# Design review: a nanobody against a Solobacterium DUF3781 protein

The target is a DUF3781 domain-containing protein from Solobacterium. Its site combines helices bearing hydrophobic and charged side chains, an aromatic-rich loop near the N-terminus, and neighboring loops and strands.

Target sequence: MNCSKYHWWGNDDDWKECIERYAKDVKEILSHNTKILKNETIEKFLLNIDNINVTSEGRIRIKESLNLNLEDVVEYCKNKISDKNCKISREGKNWICITDDIKILVNACSYMIVSAKKR

Starting nanobody sequence: QVQLVESGGGLVQAGGSLRLSCAASGSDSLILAMGWYRQAPGKQREVVATSYFLGETEYADSVKGRFTISRDNDKNTVDLQMNNLKPEDTADYYCRAFTSYRFRTYYSYWGQGTQVTVSS

Predicted complex (target, then binder):
């Protein structure tokens, strides 16, 4: 990876194009090994989104809370979290994922869905 | 929202050394790069050194061989070791961080600055 490829000299207002090029290379590398990330970030969480899961008890509780029929609770939550409009932040041990209509909490260590409820 | 706090500035004689440090807090986004900029009175702000997430570094020609940037991705800190300081290095030094949100939206944050004065 060549630093001149991401050259930012000369004009501070042009930094976004350079950082976007660098971010593409970073994303490609992280898609093959997220262990490079030592800190838990939103990007690491989303790259590992397929690890989310739910307990048998949690599945029942979430289906009732969201009035879901015939759908995979985990897949439903994964699609909601992956939506570009989902706002993701960290609170303690949990990722807080807020969409237009629901709030989903996921344990950052285990990737278990703690709760999902209507807003 | 990222907050950057600089430290380590001060007054030093020409030929001396200083170490600047910057810590980023409040970030749950990926910090893709951190670096140092400087602005001398009456001059435009210029980049001094940048450290990238994967370990790449860049330096302004005027500081190569004298300044060394280092980054700790676990602590989200960046340090600038400044050796063989010259009066022309006198400036306000600013920490800057570049972040990604979901690899789609990019932000830049500035510290408040720390003054470095090199006397002859």
């Amino acid at each position: 990876m060549n630093c001149s490829k991401y050259h930012w000299w000369g004009n501070d207002d042009d930094w976004k194009e350079c950082i976007e090029r660098y971010a593409k290379d970073v994303k490609e590398i992280l898609s093959h090994n997220t262990k490079i990330l030592k800190n838990e970030t939103i990007e690491k969480f989303l790259l590992n989104i397929d690890n989310i899961n739910v307990t048998s008890e949690g599945r029942i509780r979430i289906k009732e809370s969201l009035n879901l029929n015939l759908e995979d609770v985990v897949e439903y939550c994964k699609n909601k979290i992956s939506d570009k409009n989902c706002k993701i932040s960290r609170e303690g041990k949990n990722w807080i994922c807020i969409t237009d209509d629901i709030k989903i909490l996921v344990n950052a260590c285990s990737y278990m869905i703690v709760s999902a409820k209507k807003r | 929202q990222v907050q950057l706090v600089e430290s380590g500035g001060g007054l030093v004689q020409a030929g001396g050394s200083l170490r600047l440090s910057c810590a980023a807090s409040g970030s749950d986004s990926l910090i893709l790069a951190m670096g140092w900029y400087r602005q001398a009175p009456g001059k435009q702000r210029e980049v001094v050194a940048t450290s990238y997430f994967l370990g790449e570094t860049e330096y302004a020609d005027s500081v190569k061989g004298r300044f060394t940037i280092s980054r700790d991705n676990d602590k989200n800190t960046v340090d600038l070791q400044m050796n063989n300081l010259k009066p022309e290095d006198t400036a306000d030094y600013y920490c800057r961080a570049f972040t990604s949100y979901r690899f789609r939206t990019y932000y830049s944050y500035w510290g408040q600055g720390t003054q470095v004065t090199v006397s002859s």

Numbering runs sequentially along each chain and follows no antibody scheme. Every structure and binding effect described here is computed rather than measured.

## 1. S29→N and S100→E

In the starting design, CDR1's S29 grazes target T41, I42 and E43, and CDR3's S100 grazes E43. Per the model, binding after S29→N and S100→E moves downward.

E100 forms a salt bridge with target K27, but the pose shifts. Binder R102 loses its backbone hydrogen bond to target E43, and binder F103 leaves K27 and E43. These losses may outweigh new contacts with target W9.

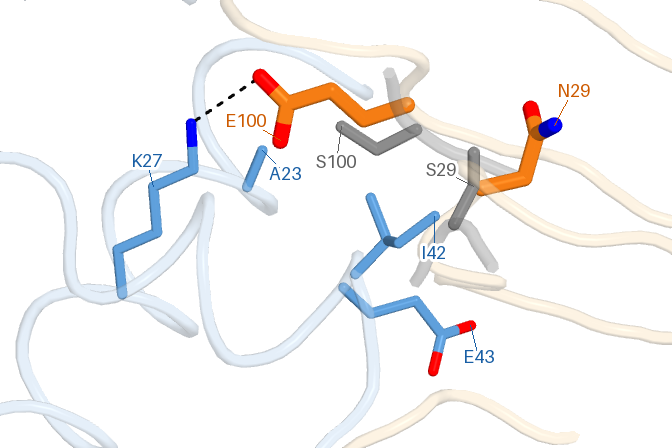
S100→E and S29→N, with old side chains gray, new ones orange, and target A23, K27, I42 and E43 blue. Each close-up shows one of several predicted models, with close polar atoms joined by dashes; the text follows the consensus of the predictions, so the two can differ.

## 2. F53→H and F103→Y

CDR2's F53 rests against target Y22, V26, I36 and L37, and CDR3's F103 against target K27 and E43. For F53→H with F103→Y, the predicted binding verdict is unfavorable.

In a shifted pose, H53 loses target I36 and L37, while Y103 trades its packing for a backbone hydrogen bond to target K27. Reduced nonpolar contact is a plausible cause.

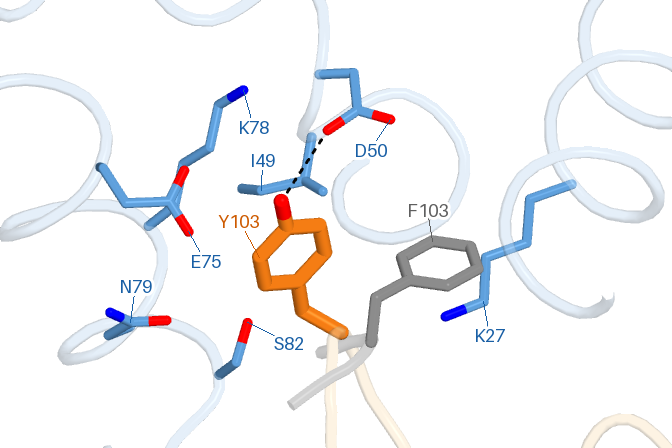
F103→Y, shown with target residues including K27, I49 and D50.

## 3. Y52→F, Y101→I and Y106→F

Binder Y52 touches target Y6 and Y22. In CDR3, Y101 touches target I42 and hydrogen-bonds to the C86 backbone, while Y106 covers target W15, I19, E20 and A23. The three edits are predicted to leave the binder about as potent as the running best.

Both phenylalanines retain their predecessors' packing, suggesting those hydroxyls are dispensable. I101 only brushes target E43, a loss perhaps offset by added packing from binder F52 and F103.

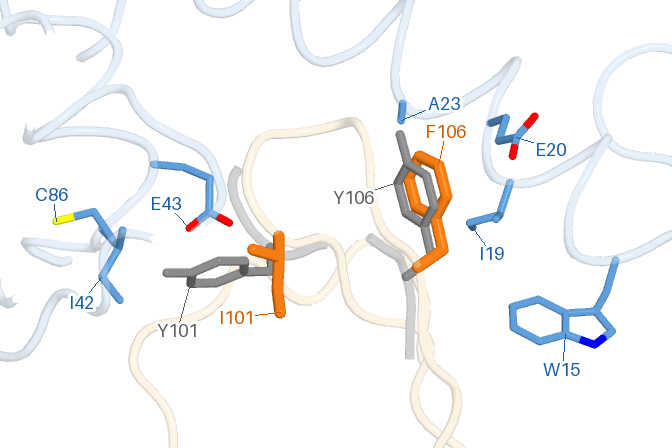
Y106→F and Y101→I, with target W15, I19, E20, I42 and C86.

## 4. L30→H and E56→V

CDR1's L30 lies against target E43 and makes a backbone hydrogen bond to it. CDR2's E56 contacts and hydrogen-bonds to target Y22. With L30→H and E56→V, the modelled result is a far looser binder than the running best.

No reliable pose emerges. Either a polar ring at position 30 or the loss of hydrogen bonding at 56 could be responsible.

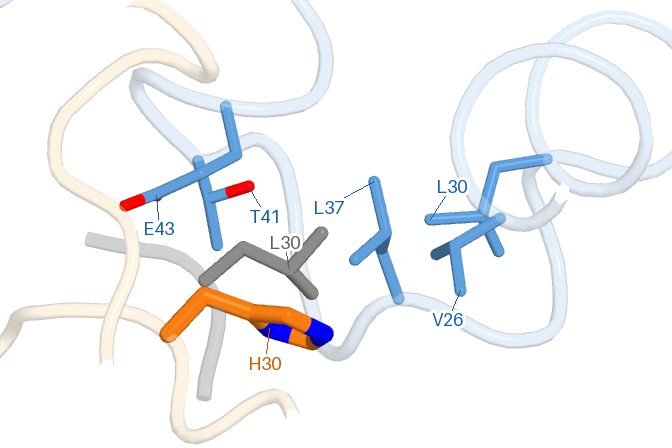
Binder L30→H, with target V26, L30, L37, T41 and E43.

## 5. L30→V, R96→K and S100→K

Binder L30 and S100 both sit by target E43, and CDR3's R96 forms a salt bridge with target D12. The computed verdict on these edits is greatly reduced binding.

The variant cannot be placed with confidence, so contacts offer no explanation. Even the conservative edits alter geometry: valine is shorter than leucine, and lysine lacks arginine's flat hydrogen-bonding group.

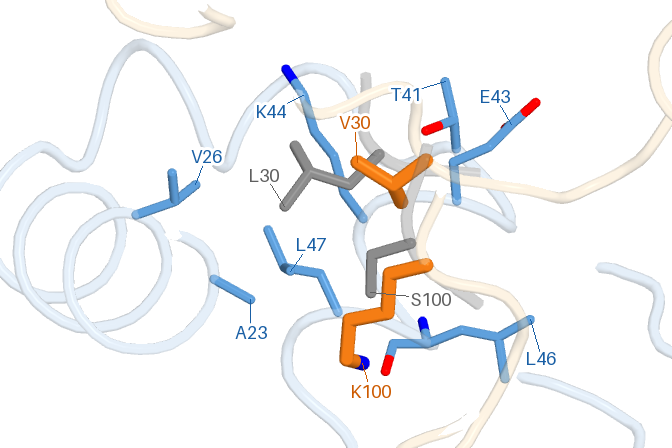
L30→V and S100→K, with target V26, T41, E43 and L46.

## 6. R102→I and F103→M

Binder R102 touches target L46 and hydrogen-bonds to the backbones of S82, D83 and C86. Its neighbor F103 meets target K27 and E43. Set against the running best, this variant is predicted to be a roughly equivalent binder.

I102 gives up those bonds but contacts target I42 and L46, keeping its backbone bond to E43. M103 settles on target A23 and V26. Hydrophobic contact may compensate for the lost polar network.

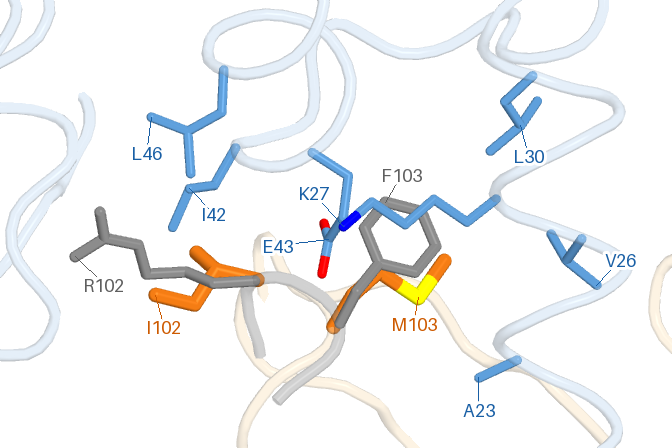
R102→I and F103→M, with target A23, V26, I42, E43 and L46.

## 7. S100→R and Y106→F

Binder S100 lightly touches target E43, and Y106 lies along the target helix from W15 to A23. After S100→R and Y106→F, modelled binding moves sharply downward.

There is no dependable pose. Since Y106→F is tolerated in variant 3, suspicion falls on the arginine. Glutamate and lysine at 100 also accompany declines, suggesting little room for long, charged side chains.

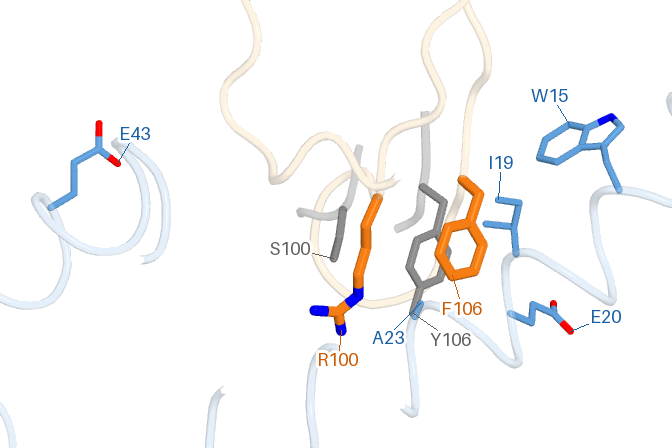
Y106→F and S100→R, with target W15, I19, E20, A23 and E43.

## 8. F98→L and Y107→S

CDR3's F98 nestles against target W8, W15 and I19, while its Y107 only skims W15. Looking at F98→L and Y107→S, the predicted verdict is neutral.

L98 loses target W8 but keeps W15 and I19, and binder R96 and F103 gain packing. A smaller hydrophobe appears adequate here, and position 107 remains peripheral.

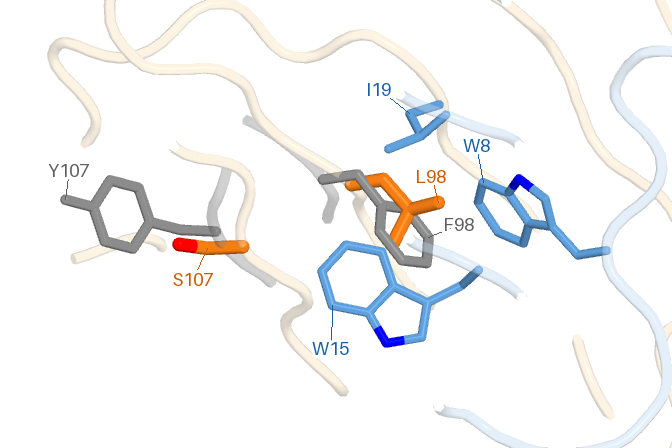
F98→L and Y107→S, with target W8, W15 and I19.

## 9. T50→E and E58→W

In CDR2, T50 has no persistent target contact, and E58 leans on target W9. By prediction, T50→E and E58→W leave potency about level with the running best.

E50 hydrogen-bonds to target H7 and contacts H7 and W9, while W58 also meets H7. The added contacts bring no clear gain, possibly because stripping water from glutamate is costly.

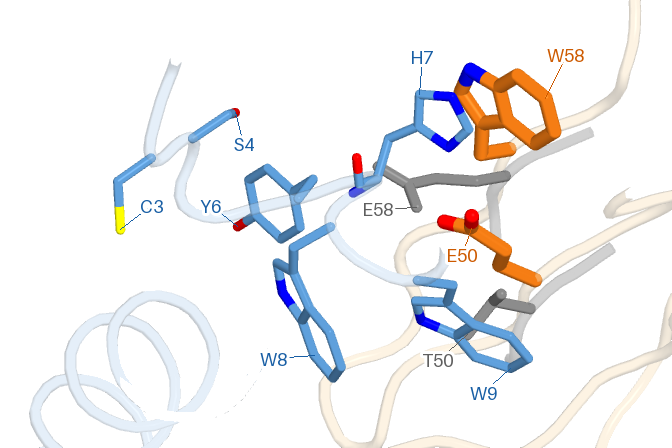
E58→W and T50→E, with target Y6, H7, W8 and W9.

## 10. L30→R, L32→V and Y59→D

In CDR1, L30 contacts target E43, and L32 sits against target Y22, A23 and V26. CDR2's Y59 grazes target W9. Together, the edits give a binder expected to be far looser than the running best, still the starting design.

The pose is uncertain. Histidine, valine and arginine at 30 all accompany large declines, which suggests leucine's shape matters, although each comes with other edits.

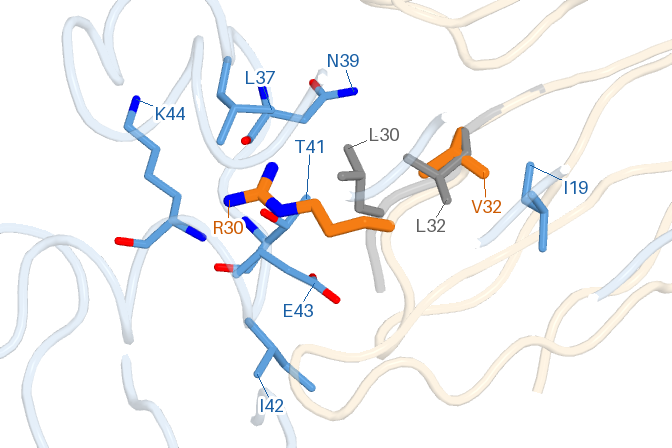
L32→V and L30→R, laid onto the earlier design's pose, with target I19, L37, T41 and E43.

## 11. D28→Y and Y106→R

CDR1's D28 touches target I42 and shares a backbone-to-backbone hydrogen bond with it. Binder Y106 covers target W15, I19, E20 and A23. The computed verdict on D28→Y and Y106→R is improved binding, making this the running best.

Y28 keeps both I42 interactions and reaches target R90 and W95, whose flat side chains suit an aromatic partner. R106 retains target W15 and I19 and forms a salt bridge with E20. Either edit could supply the gain.

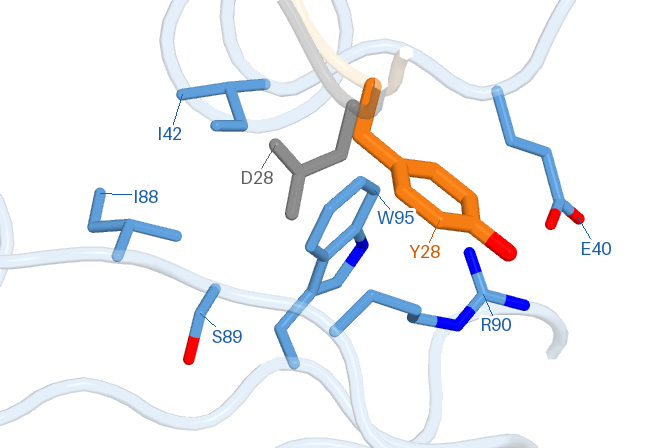
D28→Y, with target E40, I42, R90 and W95.

## 12. F53→E, R104→E and R106→Y

In the running best, F53 contacts target V26, I36 and L37, R104 brushes target K84, and R106 pairs with target E20. The variant with F53→E, R104→E and the reversion R106→Y is a stronger predicted binder. It becomes the running best, carrying Y28 forward.

E53 keeps target L37 and the backbone bond to Y22. Y106 recovers its original packing, and binder S100 gains a hydrogen bond to target E43. E104 still scarcely meets target K84, but reversing the charge may relieve repulsion. No edit can be credited alone.

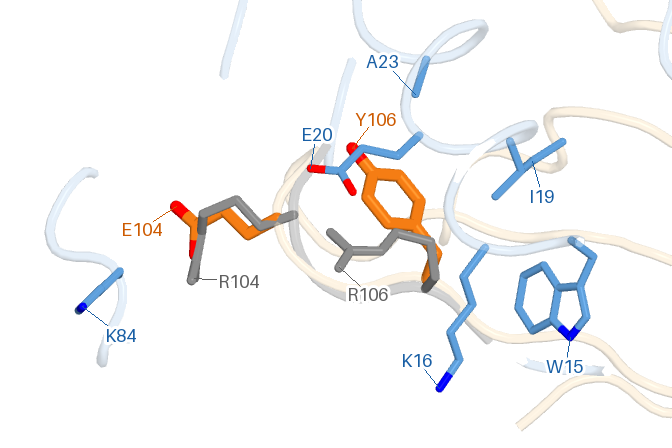
R106→Y and R104→E, with target W15, I19, E20, A23 and K84.

## 13. Y28→F and Y52→W

Binder Y28 rests on target R90 and W95, and Y52 on target Y6 and Y22. Per the model, binding after Y28→F and Y52→W moves neither clearly up nor down.

F28 preserves the contacts, suggesting the ring matters more than the hydroxyl. W52 keeps target Y22 and exchanges Y6 for I19, apparently an even trade.

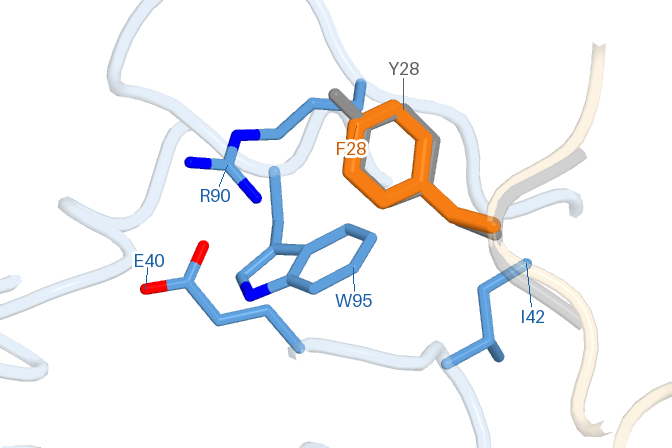
Y28→F, with target E40, I42, R90 and W95.

## 14. Y52→F, E53→Y and Y101→I

Binder Y52 touches target Y6 and Y22, and E53 touches target L37. Y101 contacts target I42 and makes hydrogen bonds involving backbone atoms with E43 and I88. For these edits, the predicted verdict is strongly unfavorable.

F52 adds target W9, Y53 gains nothing, and I101 loses its packing and bonds. Binder S100 also loses its bond to target E43. Variant 3 tolerates Y52→F and Y101→I, so E53→Y may be costly, or Y101 may matter more in this background.

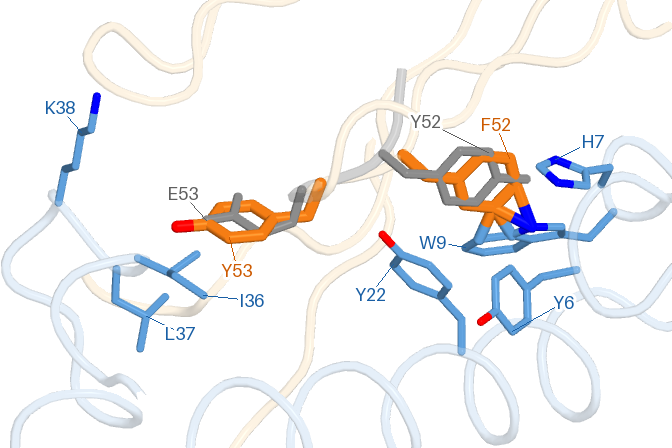
Y52→F and E53→Y, with target Y6, W9, Y22, L37 and K38.

## 15. Y28→W and F103→I

Binder Y28 lies against target R90 and W95, while F103 contacts target K27, E43 and L47. Y28→W and F103→I are expected to render the binder far less potent than the running best.

No trustworthy pose is available. Tryptophan's bulk or isoleucine's branching near the backbone might disturb the fit.

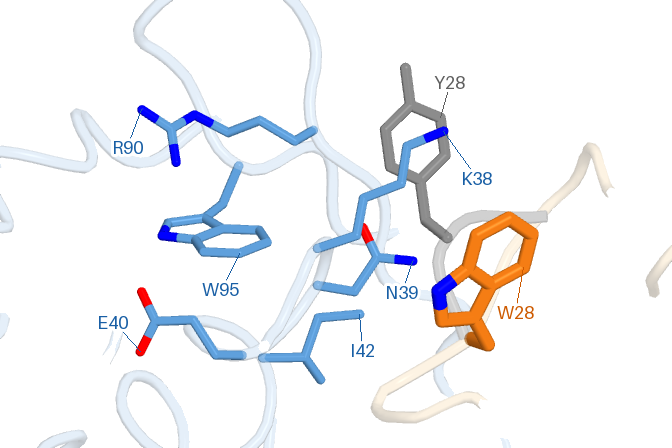
Y28→W, with target K38, N39, E40, I42, R90 and W95.

## 16. Y28→W and E104→A

Here Y28→W, facing target R90 and W95, is paired with E104→A, at a residue that grazes target K84. The resulting binder is modelled as about as tight as the running best.

W28 keeps the contacts and adds target E40, while A104 has no steady partner. Tryptophan's apparent fit points to F103→I as the likelier problem in variant 15. A negative charge at 104 seems unnecessary.

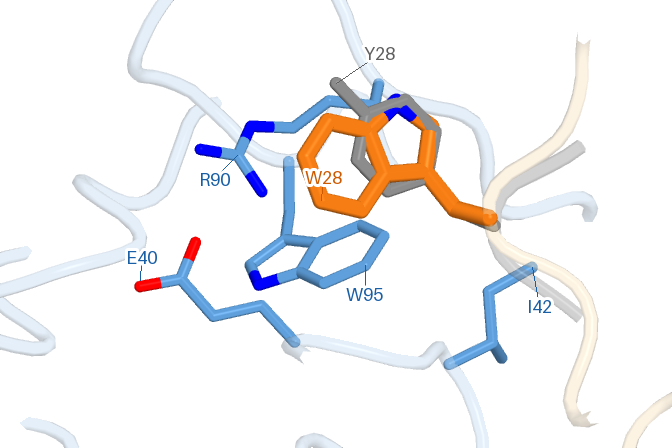
Y28→W, with target E40, I42, R90 and W95.

## The best design and what the target favors

Variant 12 is the overall best, differing from the start by D28→Y, F53→E and R104→E. Its predicted binding is far better than the start's, with moderate confidence in the interface.

Final sequence: QVQLVESGGGLVQAGGSLRLSCAASGSYSLILAMGWYRQAPGKQREVVATSYELGETEYADSVKGRFTISRDNDKNTVDLQMNNLKPEDTADYYCRAFTSYRFETYYSYWGQGTQVTVSS

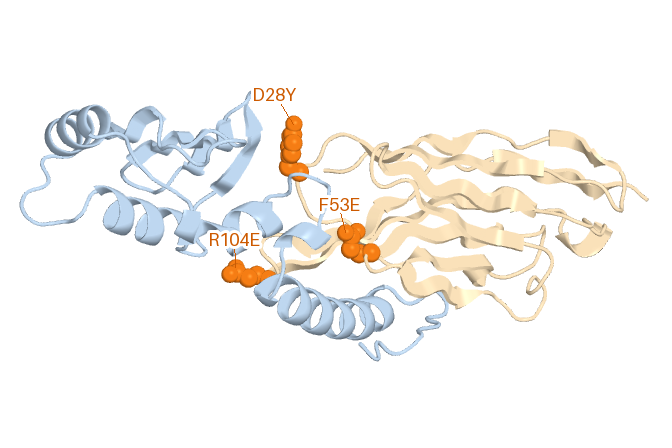
The final complex, with the target pale blue, the binder pale orange, and side chains that differ from the start as orange spheres.

In CDR1, the predictions favor an aromatic residue at 28, bonded to the backbone of target I42 and reaching R90 and W95. They also favor keeping leucines at 30 and 32, against target E43 and the Y22 helix respectively.

CDR2 centers on target Y22, which takes an aromatic at binder position 52, backbone bonds from 53 and 54, and a hydrogen bond from binder E56. Glutamate is the best-supported choice at 53, though its contacts do not explain why.

In CDR3, the best model pairs R96 with target D12 and covers target W15 and I19 with a hydrophobe at 98 and an aromatic at 106. Binder S100, Y101, R102 and F103 gather around target E43, with isoleucine at 102 and methionine at 103 tolerated together. Position 104 accepts glutamate or alanine.

The predictions argue against replacing binder L30, placing long, charged residues at 100, using isoleucine at 103, or combining tyrosine at 53 with isoleucine at 101. Every variant carries several edits, so each of these preferences remains an inference.